# Interface mutations in a minibinder designed against a DinB family protein

The target was a DinB family protein from a Gemmatimonadota bacterium.

Target sequence: MLPTLLHHLIWADLRTASALDSIAEPPAELLRTWGHLLAAEATWLARLAGREPEVPIWPTLDREACRALMVRNHDELRRWAAAPSADLDATVAYANSRGTRFENRVSDILHHVAMHGMYHRGQVAQEVRRLGGEPVSTDLIFYLREQ

Starting minibinder sequence: MSFLELIKKAFEAAKKGDDESFKKAIEELKKNENFEVVGAATFKYKKGRNFLIVFEYKNESEEALKEAEKAVELFKKMGGNPYAPSSILSFLKR

Folding the sequences together gives this model.
Amino acid sequence: MLPTLLHHLIWADLRTASALDSIAEPPAELLRTWGHLLAAEATWLARLAGREPEVPIWPTLDREACRALMVRNHDELRRWAAAPSADLDATVAYANSRGTRFENRVSDILHHVAMHGMYHRGQVAQEVRRLGGEPVSTDLIFYLREQ
Amino acid sequence: MSFLELIKKAFEAAKKGDDESFKKAIEELKKNENFEVVGAATFKYKKGRNFLIVFEYKNESEEALKEAEKAVELFKKMGGNPYAPSSILSFLKR
Repeated sequence: MLPTLLHHLIWADLRTASALDSIAEPPAELLRTWGHLLAAEATWLARLAGREPEVPIWPTLDREACRALMVRNHDELRRWAAAPSADLDATVAYANSRGTRFENRVSDILHHVAMHGMYHRGQVAQEVRRLGGEPVSTDLIFYLREQ
Repeated sequence: MSFLELIKKAFEAAKKGDDESFKKAIEELKKNENFEVVGAATFKYKKGRNFLIVFEYKNESEEALKEAEKAVELFKKMGGNPYAPSSILSFLKR
């Protein structure tokens, strides 16, 4: 069910941010990967709202700025998780960076957003482990067991 | 300096690319009784500059809620895209 996947995304991002906090001096490339994950979330949320994307897809953000973007993203995602079925069943039109136009159901975009982060969260966890930090699992089943 | 004056100062500094003045305004905003600064940044976007400041309410008193509304209206007048849900207040500007 979509609300469960959105709450999992929020939980997984928070755990990934915690793992990043275990690295005192994260390399710039690690913050770039993390910032990209958050910028992709923000980009889709802007499109869902009928707004132009407001952050670059590969931003240069420090840890504090990444946390701020994450908090804002999660606030919007919680609102979608509580949205009525009529809003989730609606379609939204948007254009990509090349001006190509698309139309998708809100719920389909939100499923994409819920799943898109798994690749980059895996990259972040791998780097945290390589750097000697404390990686965390973000598997859906672990989230479900905690409920 | 008031919350609204500091937000206006941060915004103007970000628009000019004046990182020192932006950071100073953010440090003063962190002293506010009603709002916590979660984070802030300025960055290049397209051919201009944009910025992000995210607040959380420390309290939801009538005074804090009124000041948040004024901040949202200020940001709109400055051409921004404000977002101010009941527990989060944030700005993003082109």

All structures and effects described here were computed from models of the binding interface, not measured.

## 1. K30I/F43W/F91S

K30I/F43W/F91S was predicted to be deleterious, and the starting design remained the parent. Binder Lys30 had formed a salt bridge with target Glu64, and Phe43 had packed against target Val55 and Pro56; Phe91 had no consistent contact. The mutant could not be placed reliably, so lost charge pairing and tryptophan's bulk were only possible causes.

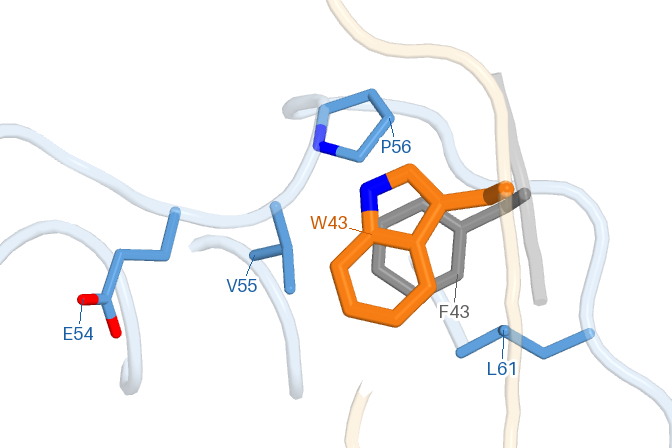
F43W overlaid on the parent's pose near target Glu54, Val55, Pro56 and Leu61, with the old side chain gray, the new one orange and target residues blue. Only one of the repeated predictions is pictured each time, with dashes for its possible hydrogen bonds; the description keeps to bonds found in a majority of the models.

## 2. F43M

F43M alone underperformed in silico and was discarded. Its binding mode was uncertain, but the result suggested that target Val55 and Pro56 suited a flat, rigid ring better than a flexible chain of similar hydrophobicity.

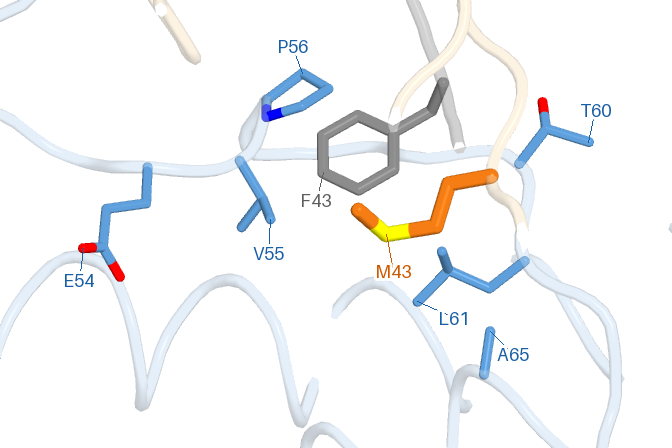
F43M with target Glu54, Val55, Pro56, Thr60, Leu61 and Ala65.

## 3. N50L/Y83H

By the model, N50L/Y83H was less likely to bind than the parent, which was retained. Binder Asn50 had hydrogen-bonded to the backbone of target Glu54, while Tyr83 had bonded to target Asp75 and packed against it and Glu76. Leucine's side chain cannot hydrogen-bond and histidine has less reach than tyrosine, so either mutation might explain the poorly defined complex.

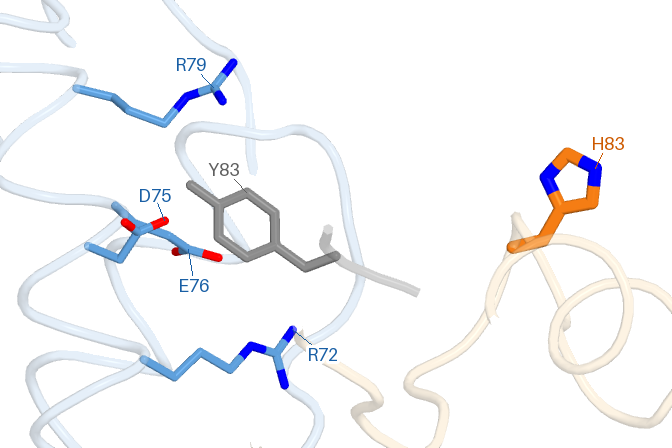
Y83H overlaid on the parent's pose near target Arg72, Asp75, Glu76 and Arg79.

## 4. L52M

L52M was computed to be unfavorable and was dropped. Binder Leu52, on the second strand, had rested on Ala68 and Leu69 of the target helix. Methionine gave no dependable pose, perhaps because this patch preferred a compact, branched side chain.

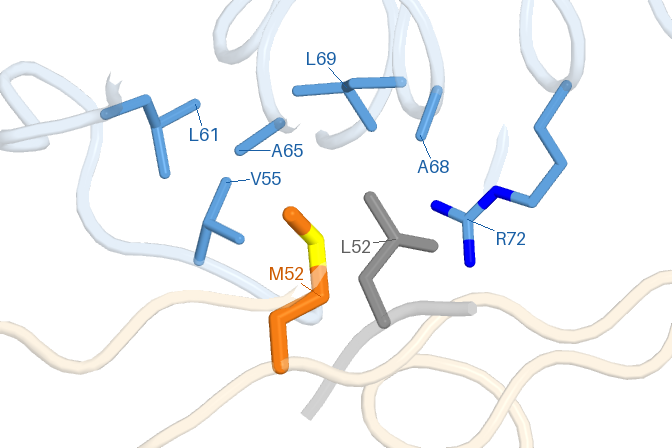
L52M with target Val55, Leu61, Ala65, Ala68, Leu69 and Arg72.

## 5. K44E/N81A/K93M

K44E/N81A/K93M was predicted to be beneficial and became the parent. Binder residue 44 only grazed target Pro56 before and after, and residue 93 made no lasting contact. N81A removed a hydrogen bond to target Glu54, and binder Tyr45 lost its bond to the backbone of target Pro53. These contacts did not explain the gain.

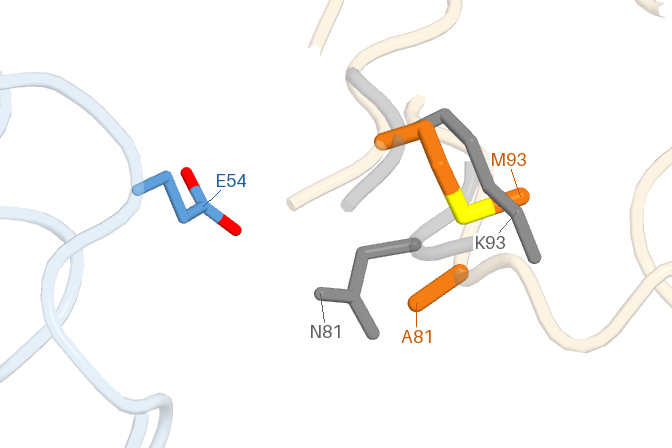
N81A and K93M with target Glu54.

## 6. A41G/S86P

A41G/S86P greatly outperformed the parent in silico and replaced it. Binder Ala41 had brushed target Leu61 and Ala65; glycine brushed only Ala65, and nearby Phe43 gained packing on Leu61. Binder Pro86 lightly touched target Arg79, whereas serine had lacked a regular partner. Binder Val38 and Tyr45 lost packing on target Ala68 and Pro53, respectively. Glycine may have let the first strand settle closer, or proline may have stiffened its loop; their contributions were not separated.

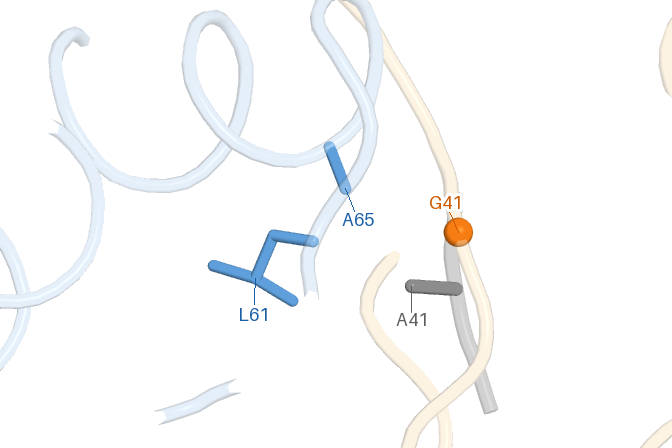
A41G with target Leu61 and Ala65.

## 7. K30E/V54A/R94K

K30E/V54A/R94K was predicted to destabilize the complex severely and was rejected. In the parent, binder Lys30 only skimmed target Glu64, binder Val54 packed on target Ala68, and binder Arg94 lay against target Glu54. No convincing arrangement emerged for the mutant. Charge repulsion near Glu64, reduced hydrophobic cover over Ala68 or loss of arginine's broad guanidinium group could each have contributed.

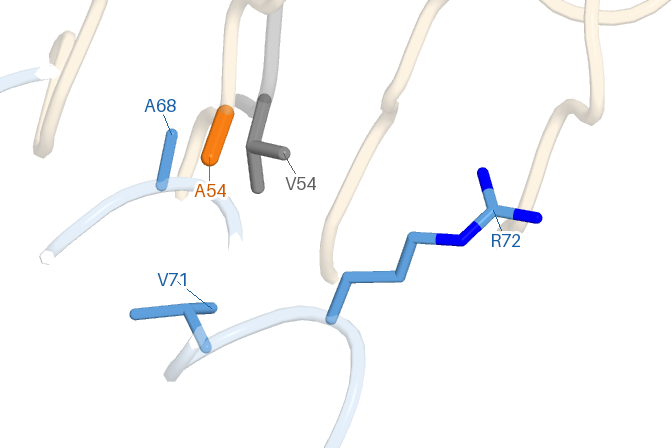
V54A with target Ala68, Val71 and Arg72.

## 8. G41E

The model rated G41E far less likely to bind, so glycine stayed. Binder Gly41 had sat just against target Ala65, and the mutant's position was unresolved. Glutamate was probably too large for this close approach, and its charge may have been repelled by target Asp62 and Glu64.

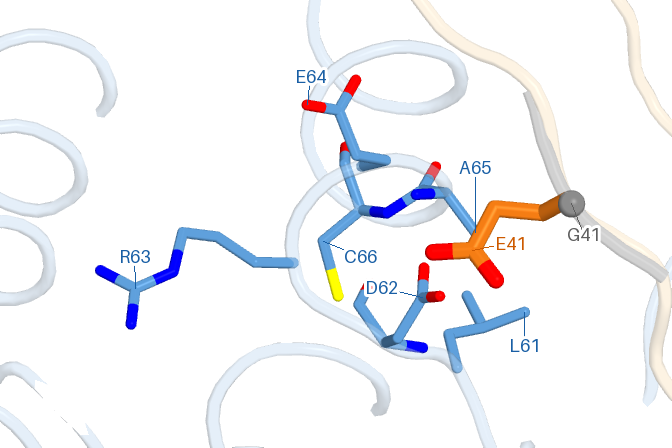
G41E overlaid on the parent's pose near target Leu61, Asp62, Arg63, Glu64, Ala65 and Cys66.

## 9. A40V/K46R/L92Q

A40V/K46R/L92Q was computed to be highly unfavorable and was not kept. Binder Ala40 had lightly touched target Asp62, Glu64, Ala65 and Ala68, and Lys46 had grazed target Glu52. Binder Leu92 had packed on target Glu54, Val55 and Arg72. Crowding by valine and the polarity of glutamine were plausible causes, though the mutant gave no trustworthy structure.

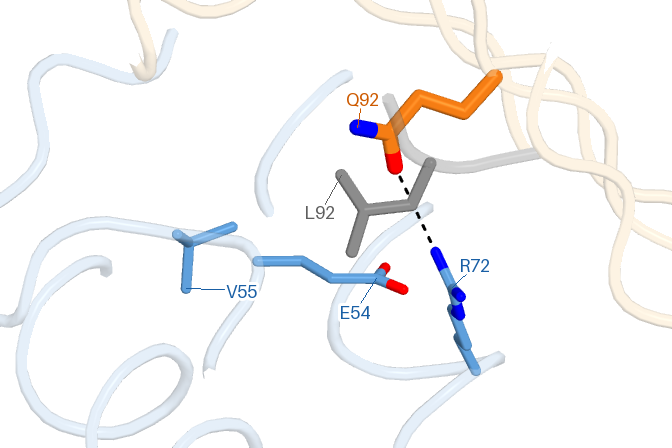
L92Q with target Glu54, Val55 and Arg72.

## 10. L52I

L52I was predicted to stabilize the complex and became the parent. Binder Ile52 kept leucine's contacts with target Ala68 and Leu69 and added Ala65. Binder Tyr45 regained its hydrogen bond to the target Pro53 backbone, and Tyr83 formed one with target Arg79. Unlike methionine, isoleucine is β-branched, which suits a strand and may have seated it better against the helix.

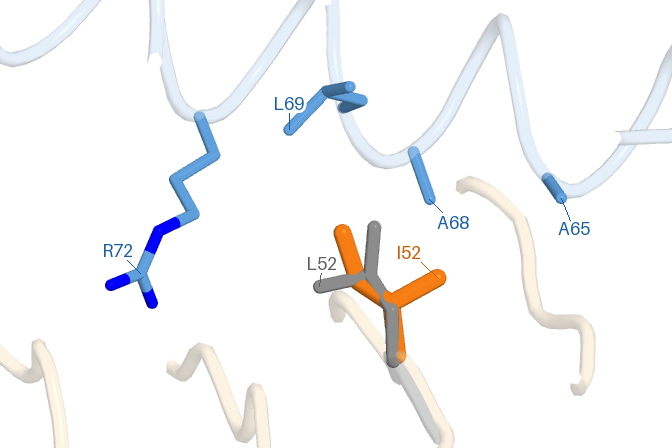
L52I with target Ala65, Ala68, Leu69 and Arg72.

## 11. F43M/I88L/L92K

F43M/I88L/L92K underperformed heavily in silico, leaving the parent unchanged. Binder Phe43 had covered target Val55, Pro56 and Leu61, Ile88 had packed on target Arg72 and Asp75, and Leu92 had lain against target Glu54, Val55 and Arg72. The mutant could not be docked with certainty. F43M had already been unfavorable alone, and lysine near Arg72 may have added repulsion.

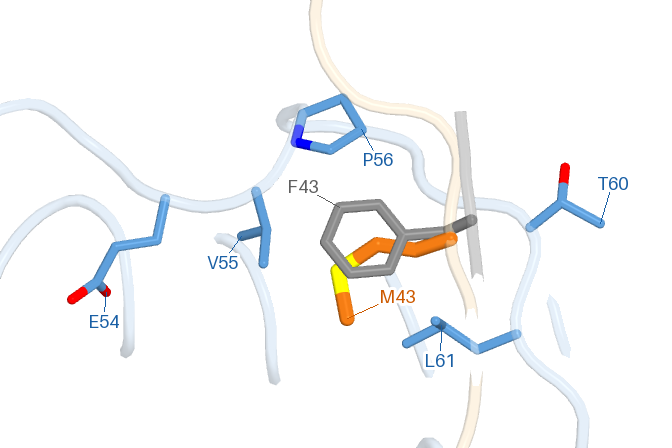
F43M with target Glu54, Val55, Pro56, Thr60 and Leu61.

## 12. A84L/P85S/I88V

A84L/P85S/I88V was predicted to be deleterious and was set aside. Binder residue 84 had no steady partner in either form. Ser85 exchanged proline's packing on target Arg79 for a hydrogen bond to target Asp75, and the shorter Val88 kept Asp75 but lost target Arg72. Binder Val54 gained target Val71, but Tyr83 lost its bond to Arg79 and Arg94 left target Glu52 and Glu54. The losses apparently outweighed the gains.

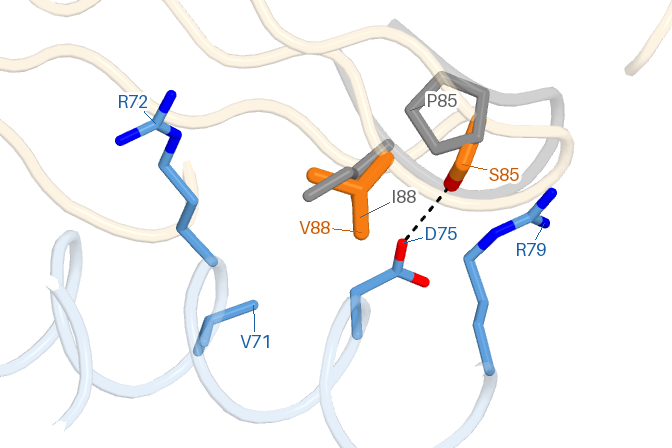
I88V and P85S with target Val71, Arg72, Asp75 and Arg79.

## 13. G39A/P85S/I88V

G39A/P85S/I88V was less likely to bind, by the model, and was not adopted. Binder Gly39 had grazed target Glu64 and Ala68, whereas alanine packed on Arg67 and Ala68. Binder Ser85 bonded to target Asp75 while retaining Arg79, and Val88 again lost target Arg72. Binder Thr42 gained hydrogen bonds to target Asp62, but Tyr45 lost its bond to target Pro53 and its packing on Glu54 and Val55, suggesting a costly shift of the first strand.

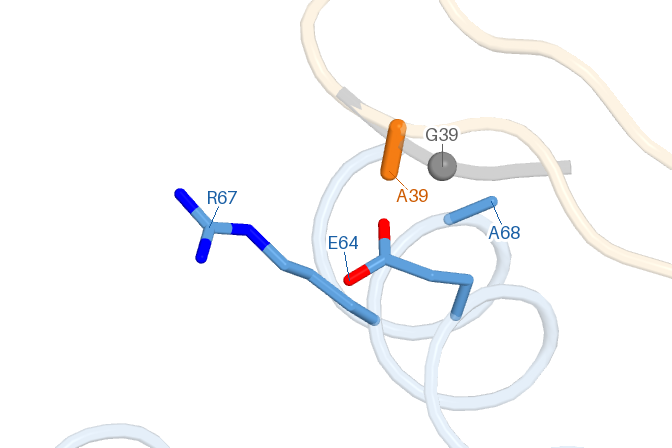
G39A with target Glu64, Arg67 and Ala68.

## 14. G39A

G39A alone was computed to be strongly unfavorable, and the parent was kept. Binder Ala39 again packed on target Arg67 and Ala68, and Val54 gained target Val71. However, binder Tyr83 lost its bond to target Arg79, and Leu92 lost target Val55. The added methyl group may have wedged the surfaces out of alignment; why the preceding design suffered less was unclear.

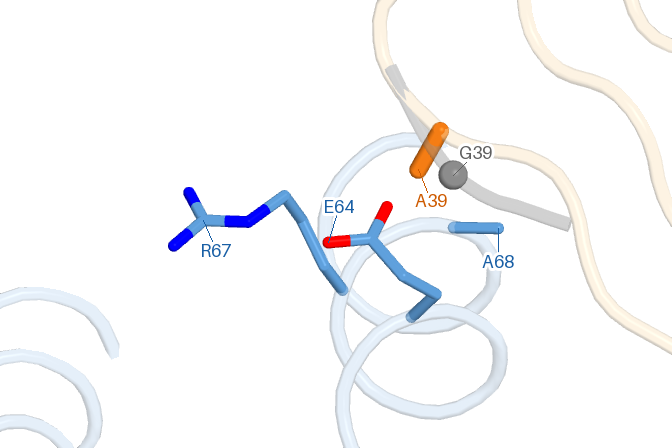
G39A with target Glu64, Arg67 and Ala68.

## 15. E44T/Y45I/L92E

E44T/Y45I/L92E was predicted to be highly deleterious and was discarded. Binder Glu44 had been peripheral, but Tyr45 had bonded to the target Pro53 backbone and packed along Glu54, Val55 and Pro56. Isoleucine lacked both ring and hydroxyl, while replacing binder Leu92 with glutamate risked repelling target Glu54. With no reliable pose, neither explanation could be singled out.

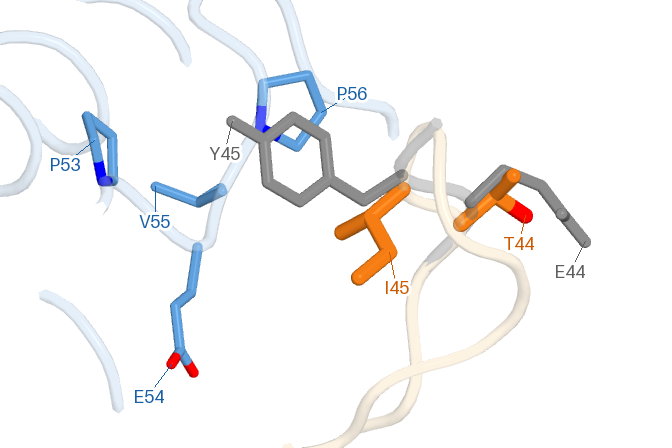
Y45I and E44T with target Pro53, Glu54, Val55 and Pro56.

## The best design and the target's preferences

Design 10, carrying A41G/K44E/L52I/N81A/S86P/K93M, was the best overall. It far outperformed the starting design in silico, with a confidently modelled interface.

Final sequence: MSFLELIKKAFEAAKKGDDESFKKAIEELKKNENFEVVGAGTFEYKKGRNFIIVFEYKNESEEALKEAEKAVELFKKMGGAPYAPPSILSFLMR

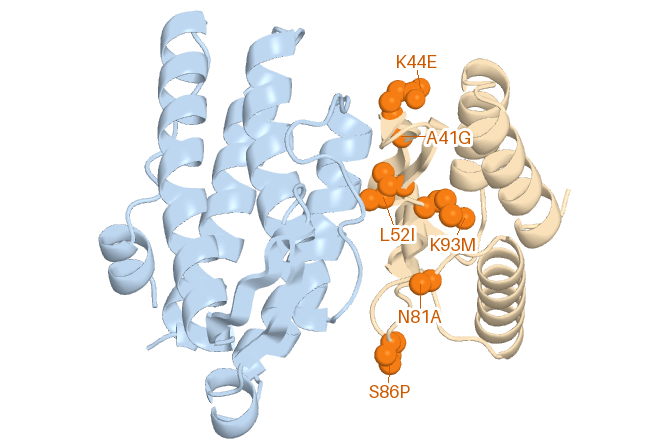
The final complex, with the target pale blue, the binder pale orange and side chains differing from the start as orange spheres.

The predictions favored aromatic binder residues, Phe43 and Tyr45, against the target loop from Pro53 to Leu61. Along the target helix, they favored branched hydrophobic side chains: binder Ile52 on Ala65, Ala68 and Leu69, Val54 on Ala68, and Val38 on Val71. Binder positions 39 to 41 were best kept small, as Gly-Ala-Gly, where Ala40 formed a backbone hydrogen bond with target Glu64.

The target's charged patch of Arg72, Asp75, Glu76 and Arg79 was met by hydroxyl groups from binder Tyr83, Ser87 and Ser90, with packing from Pro85 and Ile88. Binder Leu92 spanned target Glu54, Val55 and Arg72, and Arg94 lay against target Glu52 and Glu54.

The predictions disfavored alanine at binder position 39, glutamate at 41 and methionine at 43 or 52. Polar or charged residues at 92, a shorter side chain at 88 and loss of either tyrosine also appeared unfavorable, although these were tested only alongside other mutations.